Designing an antibody against a HigA family antidote protein

The binder covers a largely helical surface of the target, an addiction module antidote protein of the HigA family from Thermodesulfobacteriota. This surface mixes hydrophobic and charged side chains and takes in loops, including one near the N-terminus. Nothing here has been measured: every structure and outcome comes from structure prediction.

Target: MSKLKPITPGEILLEEFLKPMGLSQYRLAKEVGVPAQRISEIVAGKRSITADTDLRLCKFFGLSNGYWLRAQAAHDTEVAERKMGRVLTKIKPWTTVMAQQSAENDALDQRAS

Starting antibody Fv: VH: EVQLQQSGPELVKPGASVKMSCKASGYTFRSRVIHWVKQKPGQGLEWIGYIYVGSFLLKYNEKFKGKATLTSDKSSSTAYMELSSLTSEDSAVYYCARYREDIYWGQGTLVTVSA VL: DIVMTQSPATLSVTPGDRVSLSCRASQSVIRSFHWYRQKSHESPRLLIKYVNELASGIPSRFSGSGSGSDFTLSINSVEPEDVGVYYCQNSALLIWTFGSGTKLEIK

A model of the two together, with the target as the first chain:
């Protein structure tokens, strides 16, 4: 059973904004003042979102600054999580470390008494 | 076919908070945008906002900032909405809906605020 | 923000009548315009998407038309099951705006 691939900022831009609006990638590039290739590469998943691009897109679409950077962070984190399962299972949460420390301290205290 | 299952009705007191859920099902479901809509008895539809399930991507209708809080859990494909500082004006049916190609609606969650 | 103005507020008809419901947007809308029907105690149901596209499972007696800021939902021959409230909607930029609704009643 395979999960769907994590969604990229470019897919969000194309599928949730451009297509429903009937707005071309070319027209978007003109409106936000960037080369058309930047938009097409972002849509294709070949180019990362920079802060410069995020601010331009957020201004144009009326979104809170960082919207596209947060989309990128969510994508990149999900990709990494799928690859790092074994590594992450070896890392103990601090609360687990602290619980083990407390139990060890309690055992030592009982022996001293 | 995509289904949106919402949590059951809530009877709550003024000043309290309530949290409701909207669980998406659909084996090959691509879009993760969930919209929330309020409908007071006998009245029209009022958009609250949307959230992308599994991310911090969201937008609120300005009217509902401070009243509604949208969250989600990707592992369960569930969106949540919490309403705070409840008053009688918050008594309504709250719908979740998916946007993409077609638009699908949940069955609604009735919230009744009564002293 | 785009304001959606529907008319009439209520429409009383006889089965078999041809009816038209009107919706006007305060700004020009390109594609992001939809129509819903809500029956009593039910969720809204999509009828027409993107101005004139019939939604899945909706009878062909329903049709949509319009452009710019003026849109119409037409029902060729009203059936008793068509009773309900009809809403228009703009969905541009993932921001949803609804009209106030037109209540369709059977005489």
């Amino acid at each position: 059973m395979s999960k769907l691939k994590p969604i990229t900022p470019g897919e969000i831009l194309l599928e949730e904004f451009l297509k429903p609006m009937g707005l071309s990638q070319y027209r978007l590039a003109k409106e936000v003042g960037v080369p058309a290739q930047r938009i097409s590469e972002i849509v294709a998943g070949k180019r990362s979102i920079t802060a410069d691009t995020d601010l331009r897109l957020c201004k144009f679409f009326g979104l809170s600054n960082g919207y596209w950077l947060r989309a990128q962070a969510a994508h990149d984190t999900e990709v990494a999580e799928r690859k790092m399962g074994r590594v992450l299972t070896k890392i103990k949460p601090w609360t687990t470390v602290m619980a083990q420390q407390s139990a060890e301290n309690d055992a030592l205290d009982q022996r001293a008494s | 076919e995509v289904q949106l299952q919402q949590s059951g009705p809530e009877l709550v007191k003024p000043g309290a908070s309530v949290k409701m859920s909207c669980k998406a099902s659909g084996y090959t479901f691509r879009s993760r945008v969930i919209h929330w809509v309020k409908q007071k008895p006998g009245q029209g539809l009022e958009w609250i906002g949307y959230i992308y399930v599994g991310s911090f991507l969201l937008k609120y209708n300005e009217k509902f900032k401070g009243k509604a809080t949208l969250t989600s859990d990707k592992s369960s494909s569930t969106a949540y909405m919490e309403l705070s500082s409840l008053t009688s004006e918050d008594s309504a049916v709250y719908y979740c809906a998916r946007y993409r190609e077609d638009i699908y609606w949940g069955q609604g969650t009735l919230v009744t605020v009564s002293a | 923000d785009i304001v959606m103005t529907q008319s009439p507020a209520t429409l009383s008809v006889t089965p078999g009548d041809r009816v038209s419901l009107s919706c006007r947007a305060s700004q020009s809308v390109i594609r992001s315009f939809h129509w819903y029907r809500q029956k009593s105690h039910e969720s809204p149901r999509l009828l027409i998407k993107y101005v004139n596209e019939l939604a899945s499972g909706i009878p062909s007696r329903f049709s949509g038309s319009g452009s710019g800021s003026d849109f119409t939902l037409s029902i060729n021959s009203v059936e008793p099951e068509d009773v309900g409230v009809y809403y228009c909607q703009n969905s541009a930029l993932l921001i949803w705006t609804f009209g106030s609704g037109t209540k369709l009643e059977i005489k």

Binder residues are marked HC (heavy chain) or LC (light chain) and numbered sequentially along each chain; unmarked residues belong to the target. At the start, HC CDR-H2 lies against Ile12, Glu16, Tyr67, Arg70 and Ala71, while the LC loops cover Glu16, Phe17, Met21, Gly22 and Phe61. Each mutant is made from, and compared with, the best design so far.

1. The first mutant carries LC S91Y and LC A92Y. Of the two designs, the starting one is the better predicted binder. Neither original CDR-L3 residue touches the target steadily, and the mutant has no reliable placement. Two adjacent rings may crowd the loop, but there are no contacts to confirm this.

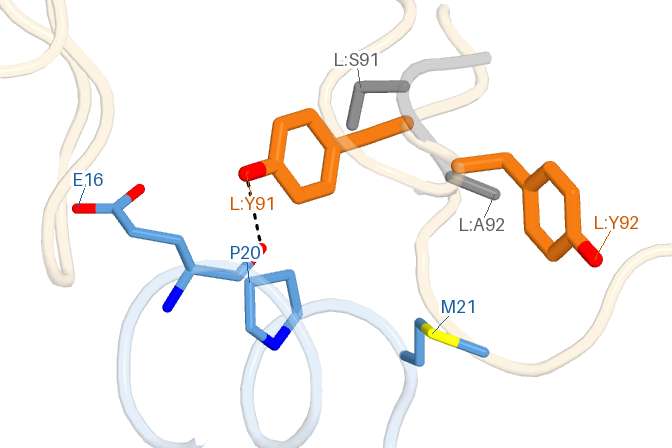
LC S91Y and LC A92Y near Glu16, Pro20 and Met21, with old side chains gray, new ones orange and target residues blue. The close-ups each come from a single predicted structure, whose polar contacts are dashed; some don't hold up in repeat predictions, and the text doesn't count them.

2. With HC Y52F and LC S32M, one would expect about equally tight binding. HC Phe52 packs against Ile12 and Glu16 as the tyrosine does, suggesting that the hydroxyl is dispensable. LC Met32 reaches Pro20, which the serine only grazes, and HC Arg32 meets Ile7, without net benefit. Neither mutation is kept.

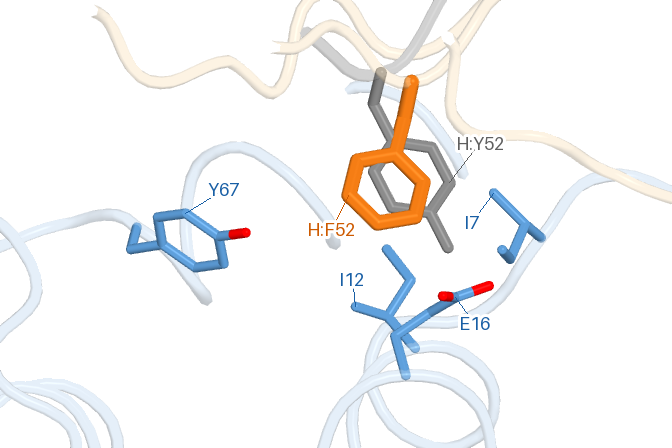
HC Y52F with Ile7, Ile12, Glu16 and Tyr67.

3. According to the prediction, LC R31N and LC L93S make the binder worse at holding the target. LC Arg31 lies against Met21 and Gly22, and LC Leu93 against Met21 and Phe61. Shorter, polar replacements could uncover Met21 from both sides, although the mutant's position is too uncertain to tell.

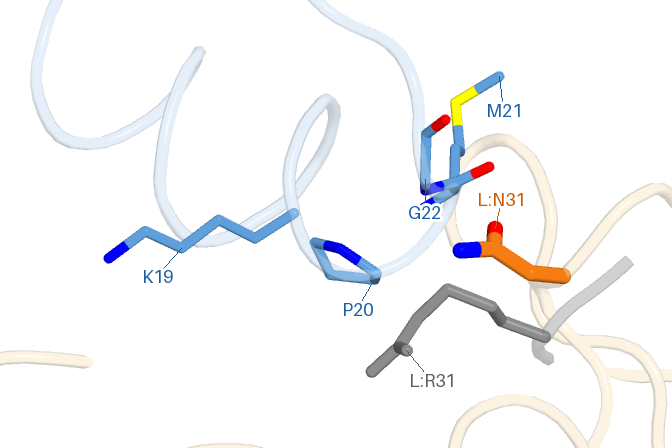
LC R31N beside Lys19, Pro20, Met21 and Gly22.

4. HC R30Y with LC L94W leaves the starting design much the better predicted binder. Tyrosine cannot reproduce the salt bridge from HC Arg30 to Glu11, and tryptophan may be too large where LC Leu94 meets Glu16 and Phe17. No dependable complex emerges to separate these possibilities.

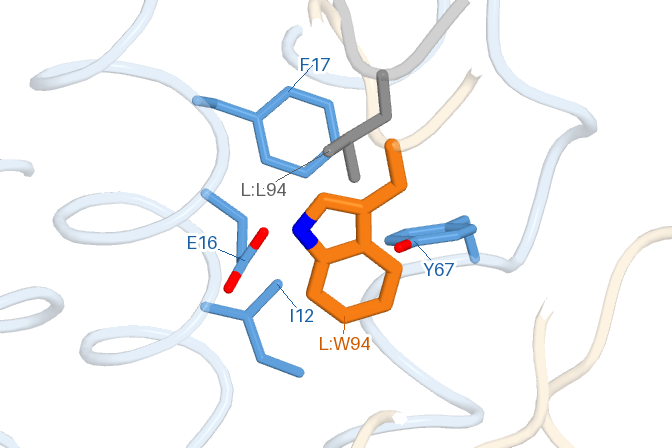
LC L94W among Ile12, Glu16, Phe17 and Tyr67.

5. One would expect HC L57I with LC L93S to bind about as tightly as the starting design. HC Ile57 keeps Tyr67 and Ala71 but loses Arg70. LC Ser93 trades Met21 for Phe17, stays against Phe61 and hydrogen-bonds to its backbone, while LC Ala92 takes over at Met21. Serine is tolerated here, which casts suspicion on LC R31N in mutant 3. The starting design stays.

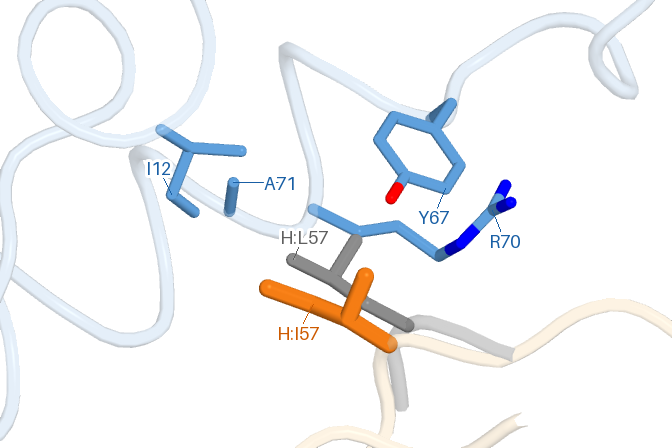
HC L57I with Ile12, Tyr67, Arg70 and Ala71.

6. HC S55Y and LC S91Y are predicted to improve the hold on the target. HC Ser55 merely brushes Ala74, whereas tyrosine packs against Ile7, Ile12, Ala71 and Ala74 and hydrogen-bonds to the Ile7 backbone. This suits a ring with a polar tip. LC Tyr91 gains packing on Pro20, and HC Arg32 settles against Leu4 and Ile7. The two mutations share the credit and form the new best design so far, suggesting that mutant 1 suffers from LC A92Y or from the paired rings.

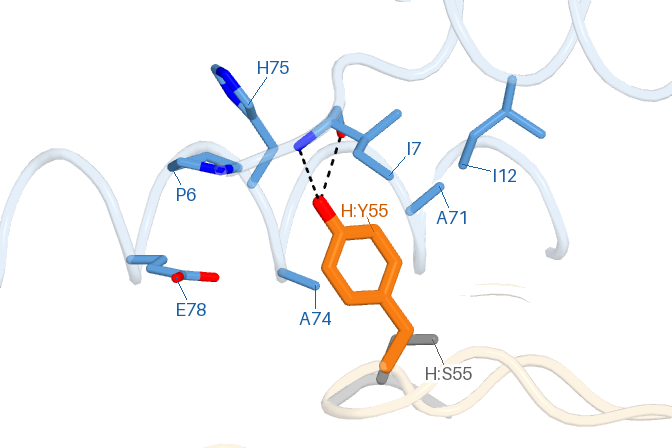
HC S55Y among Ile7, Ile12, Ala71 and Ala74.

7. Between the mutant with HC G54R and LC S32Y and the best design so far, the latter is by far the better predicted binder. HC Gly54 has no steady contact, LC Ser32 only skims Pro20 and Met21, and the mutant cannot be placed with confidence. Glycine permits tight backbone turns, so replacing it might disturb CDR-H2, but either mutation could be responsible.

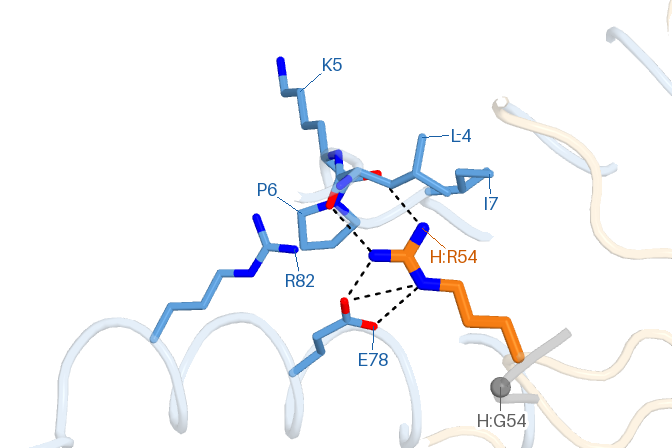
HC G54R near Leu4, Pro6, Ile7, Glu78 and Arg82.

8. With HC Y52D and HC Y55K, one would expect much weaker binding. The two rings cover Ile7, Ile12, Glu16, Ala71 and Ala74, and no convincing arrangement forms without them. Charges are probably costly on this mostly nonpolar patch, and aspartate may also repel Glu16.

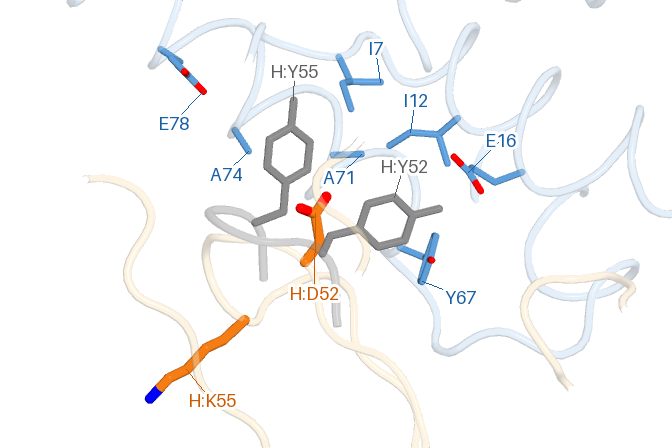
HC Y55K and HC Y52D, laid onto the earlier design's pose, with Ile7, Ile12, Glu16 and Ala71.

9. The prediction has HC F29L and HC Y52A loosening the binder's hold. HC Phe29 packs on Leu4 and HC Tyr52 on Ile12 and Glu16; neither smaller replacement keeps a steady contact. HC Arg32 also loses Leu4 and its salt bridge to Glu78, which passes to HC Lys74. Together with mutant 2, this hints that HC position 52 needs its ring.

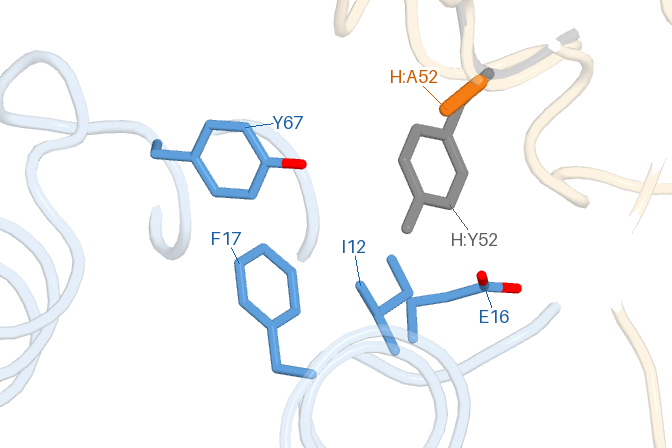
HC Y52A with Ile12, Glu16, Phe17 and Tyr67.

10. Set against the mutant with HC S31A and HC L57F, the best design so far is the better predicted binder. Alanine lacks the hydroxyl that bonds HC Ser31 to Glu16. HC Phe57 adds Ile12 to the leucine's contacts with Tyr67 and Ala71, but HC Tyr50 loses its hydrogen bond to Tyr67, and Glu78 again switches from HC Arg32 to HC Lys74. The extra packing apparently does not repay the lost hydrogen bonds.

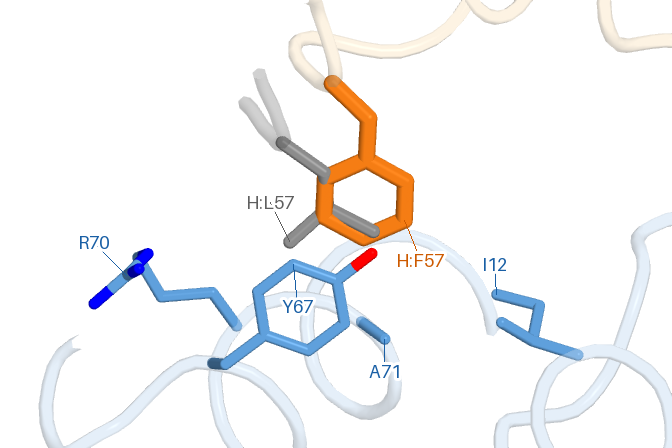
HC L57F with Ile12, Tyr67, Arg70 and Ala71.

11. One would expect LC S32Y with LC L94A to bind more tightly. LC Tyr32 lies against Lys19 and Pro20, where serine hardly reaches; proline's ring and lysine's hydrocarbon stem both suit an aromatic face. LC Ala94 gives up most of the leucine's contact with Glu16 and Phe17, so the tyrosine is the likelier source of the gain, though it is not tested alone. Both mutations are carried forward.

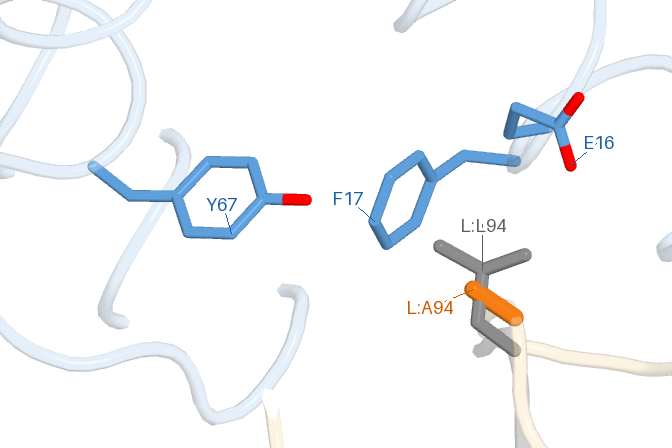
LC L94A beside Glu16, Phe17 and Tyr67.

12. According to the prediction, HC G54R and HC L57V greatly weaken the hold on the target. The mutant finds no trustworthy position. Valine may fall short of Tyr67 and Ala71, which HC Leu57 covers. However, HC G54R also appears in mutant 7, whose other mutation has since proved acceptable, so replacing this noncontacting glycine is the stronger suspect.

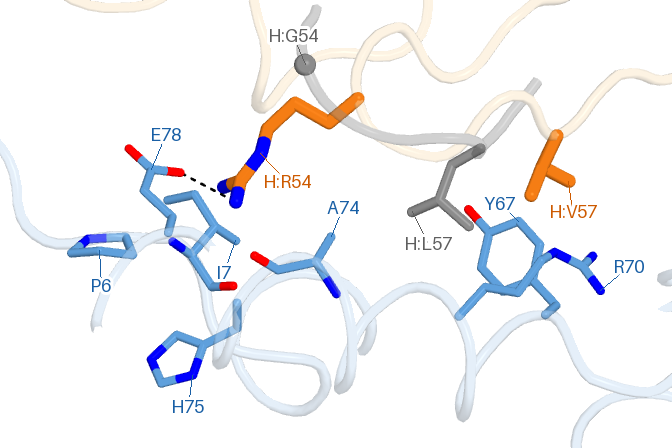
HC L57V and HC G54R with Pro6, Ile7, Tyr67, Arg70 and Ala74.

13. The mutant with HC Y50F and HC Y55V is a far poorer predicted binder than the best design so far. HC Phe50 cannot hydrogen-bond to Tyr67, and HC Val55 keeps only Ala74, losing Ala71 and both the packing and backbone bond at Ile7. The binder shifts, and HC Arg32 leaves Ile7. The two tyrosines plausibly help fix its orientation.

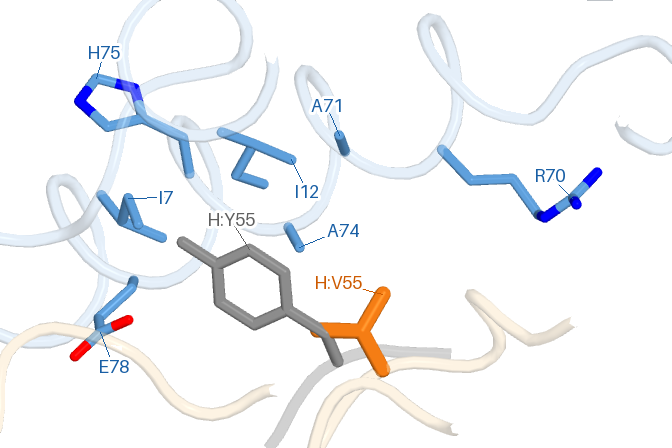
HC Y55V among Ile7, Ile12, Ala71 and Ala74.

14. With HC V33M and LC I30T, one would expect tighter binding. The longer HC Met33 packs against Glu16, which valine scarcely meets. LC Ile30 has no steady contact, but threonine packs on Pro20 and Met21 and hydrogen-bonds to the Pro20 backbone, whose carbonyl is a natural partner for a hydroxyl. Either mutation could drive the gain, and both join the best design so far.

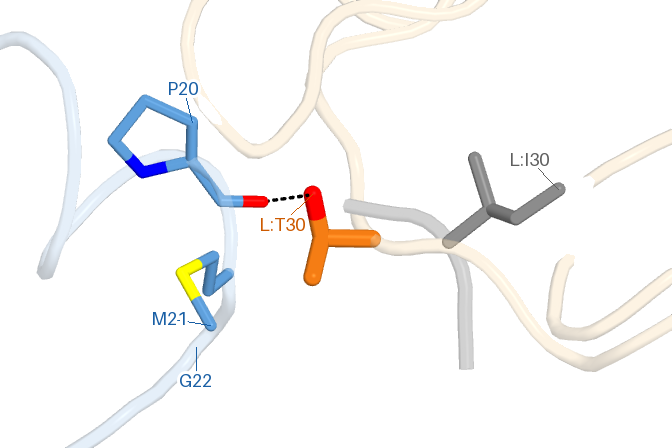
LC I30T beside Pro20, Met21 and Gly22.

15. HC R32T and HC Y50L are predicted to make the binder far worse at holding the target. HC Arg32 by now hydrogen-bonds to the backbone of Leu4 and Lys5, packs on Leu4 and Ile7, and pairs with Glu78, despite the like charge of Arg82 nearby. Threonine just grazes Leu4, and HC Leu50 loses the bond to Tyr67. The binder shifts, and a new salt bridge from HC Arg30 to Glu78 evidently does not compensate.

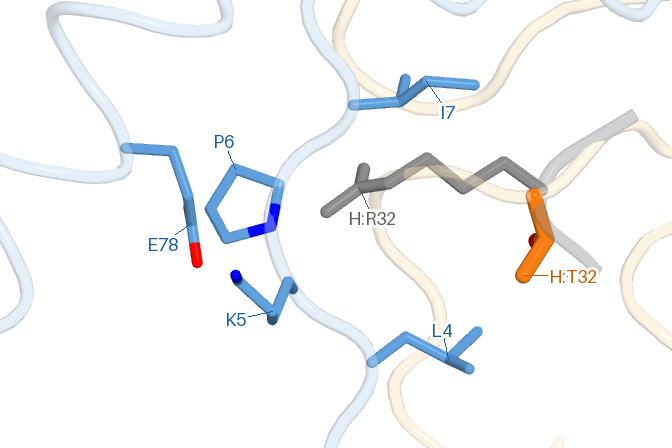
HC R32T with Leu4, Lys5, Ile7 and Glu78.

16. Given HC Y50R and HC Y55P, the better predicted binder is the best design so far, by a wide margin. HC Arg50 preserves a hydrogen bond to Tyr67, but HC Pro55 retains only Ala74, losing Ala71 and the bond to Ile7. HC Arg32 also loses its backbone bonds and its packing on Ile7. As in mutant 13, HC Tyr55 seems to support its arginine neighbor, although HC Arg50 may carry its own cost.

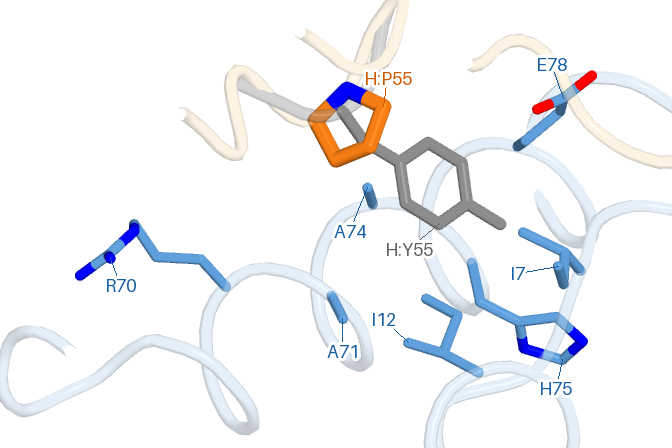
HC Y55P among Ile7, Ile12, Ala71 and Ala74.

17. One would expect HC L57Y with LC Y32E to bind far more weakly. The mutant has no well-defined position on the target. Tyrosine may be too bulky where HC Leu57 meets Tyr67, Arg70 and Ala71, echoing mutant 10. Glutamate could in principle pair with Lys19, but offers no ring to cover Pro20.

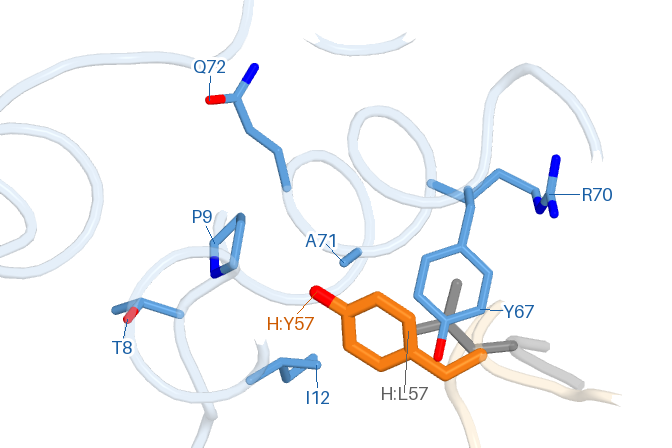
HC L57Y, laid onto the earlier design's pose, with Ile12, Tyr67, Arg70 and Ala71.

18. According to the prediction, HC R32Y and LC Y91S leave the binder with a much poorer hold. HC Tyr32 makes none of the arginine's contacts, and returning LC position 91 to serine removes a hydrogen bond to Glu16 and packing on Pro20. HC Val53 also loses Leu4, LC Thr30 its packing on Pro20, and LC Ala94 its contact with Phe17. Both ends of the interface appear to loosen.

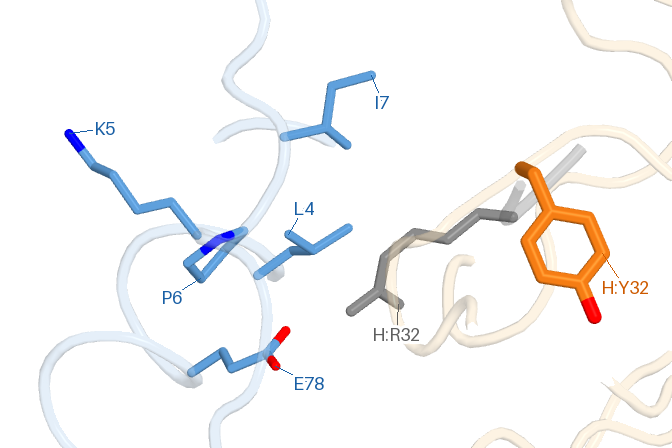
HC R32Y with Leu4, Lys5, Ile7 and Glu78.

The best design overall is mutant 14, which carries HC V33M and S55Y with LC I30T, S32Y, S91Y and L94A. It is predicted to bind far better than the starting design, and its modelled interface is moderately confident.

Final design: VH: EVQLQQSGPELVKPGASVKMSCKASGYTFRSRMIHWVKQKPGQGLEWIGYIYVGYFLLKYNEKFKGKATLTSDKSSSTAYMELSSLTSEDSAVYYCARYREDIYWGQGTLVTVSA VL: DIVMTQSPATLSVTPGDRVSLSCRASQSVTRYFHWYRQKSHESPRLLIKYVNELASGIPSRFSGSGSGSDFTLSINSVEPEDVGVYYCQNYALAIWTFGSGTKLEIK

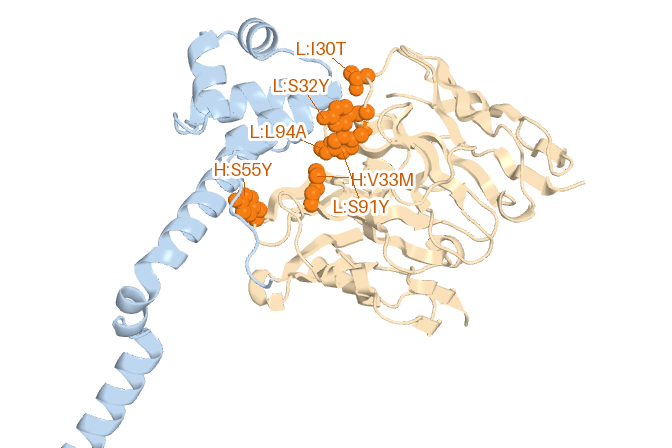
The whole final complex, with the target pale blue, the binder pale orange and the side chains that differ from the start as orange spheres.

What does this target want? Since mutations come in pairs, individual preferences remain inferences. Around the N-terminal loop, the predictions favor HC Tyr55, bridging the Ile7 backbone and the Ala71 and Ala74 surface, and HC Arg32, long enough to bond with the Leu4 and Lys5 backbone while pairing with Glu78. They favor an aromatic ring at HC position 52 over Ile12, a hydrogen-bonding tyrosine at HC position 50 facing Tyr67, and leucine or isoleucine at HC position 57.

Around Pro20, they favor rings at LC positions 32 and 91 and a small hydroxyl side chain at LC position 30. Glu16 takes packing from HC Met33, a hydrogen bond from LC Tyr91 and a salt bridge from HC Arg100. LC Leu93 covers Met21 and Phe61, though serine is tolerated there, and alanine suffices at LC position 94.

The predictions disfavor arginine in place of HC Gly54, charged or small replacements for the interface rings, and aromatic bulk at HC position 57 or LC positions 92 and 94.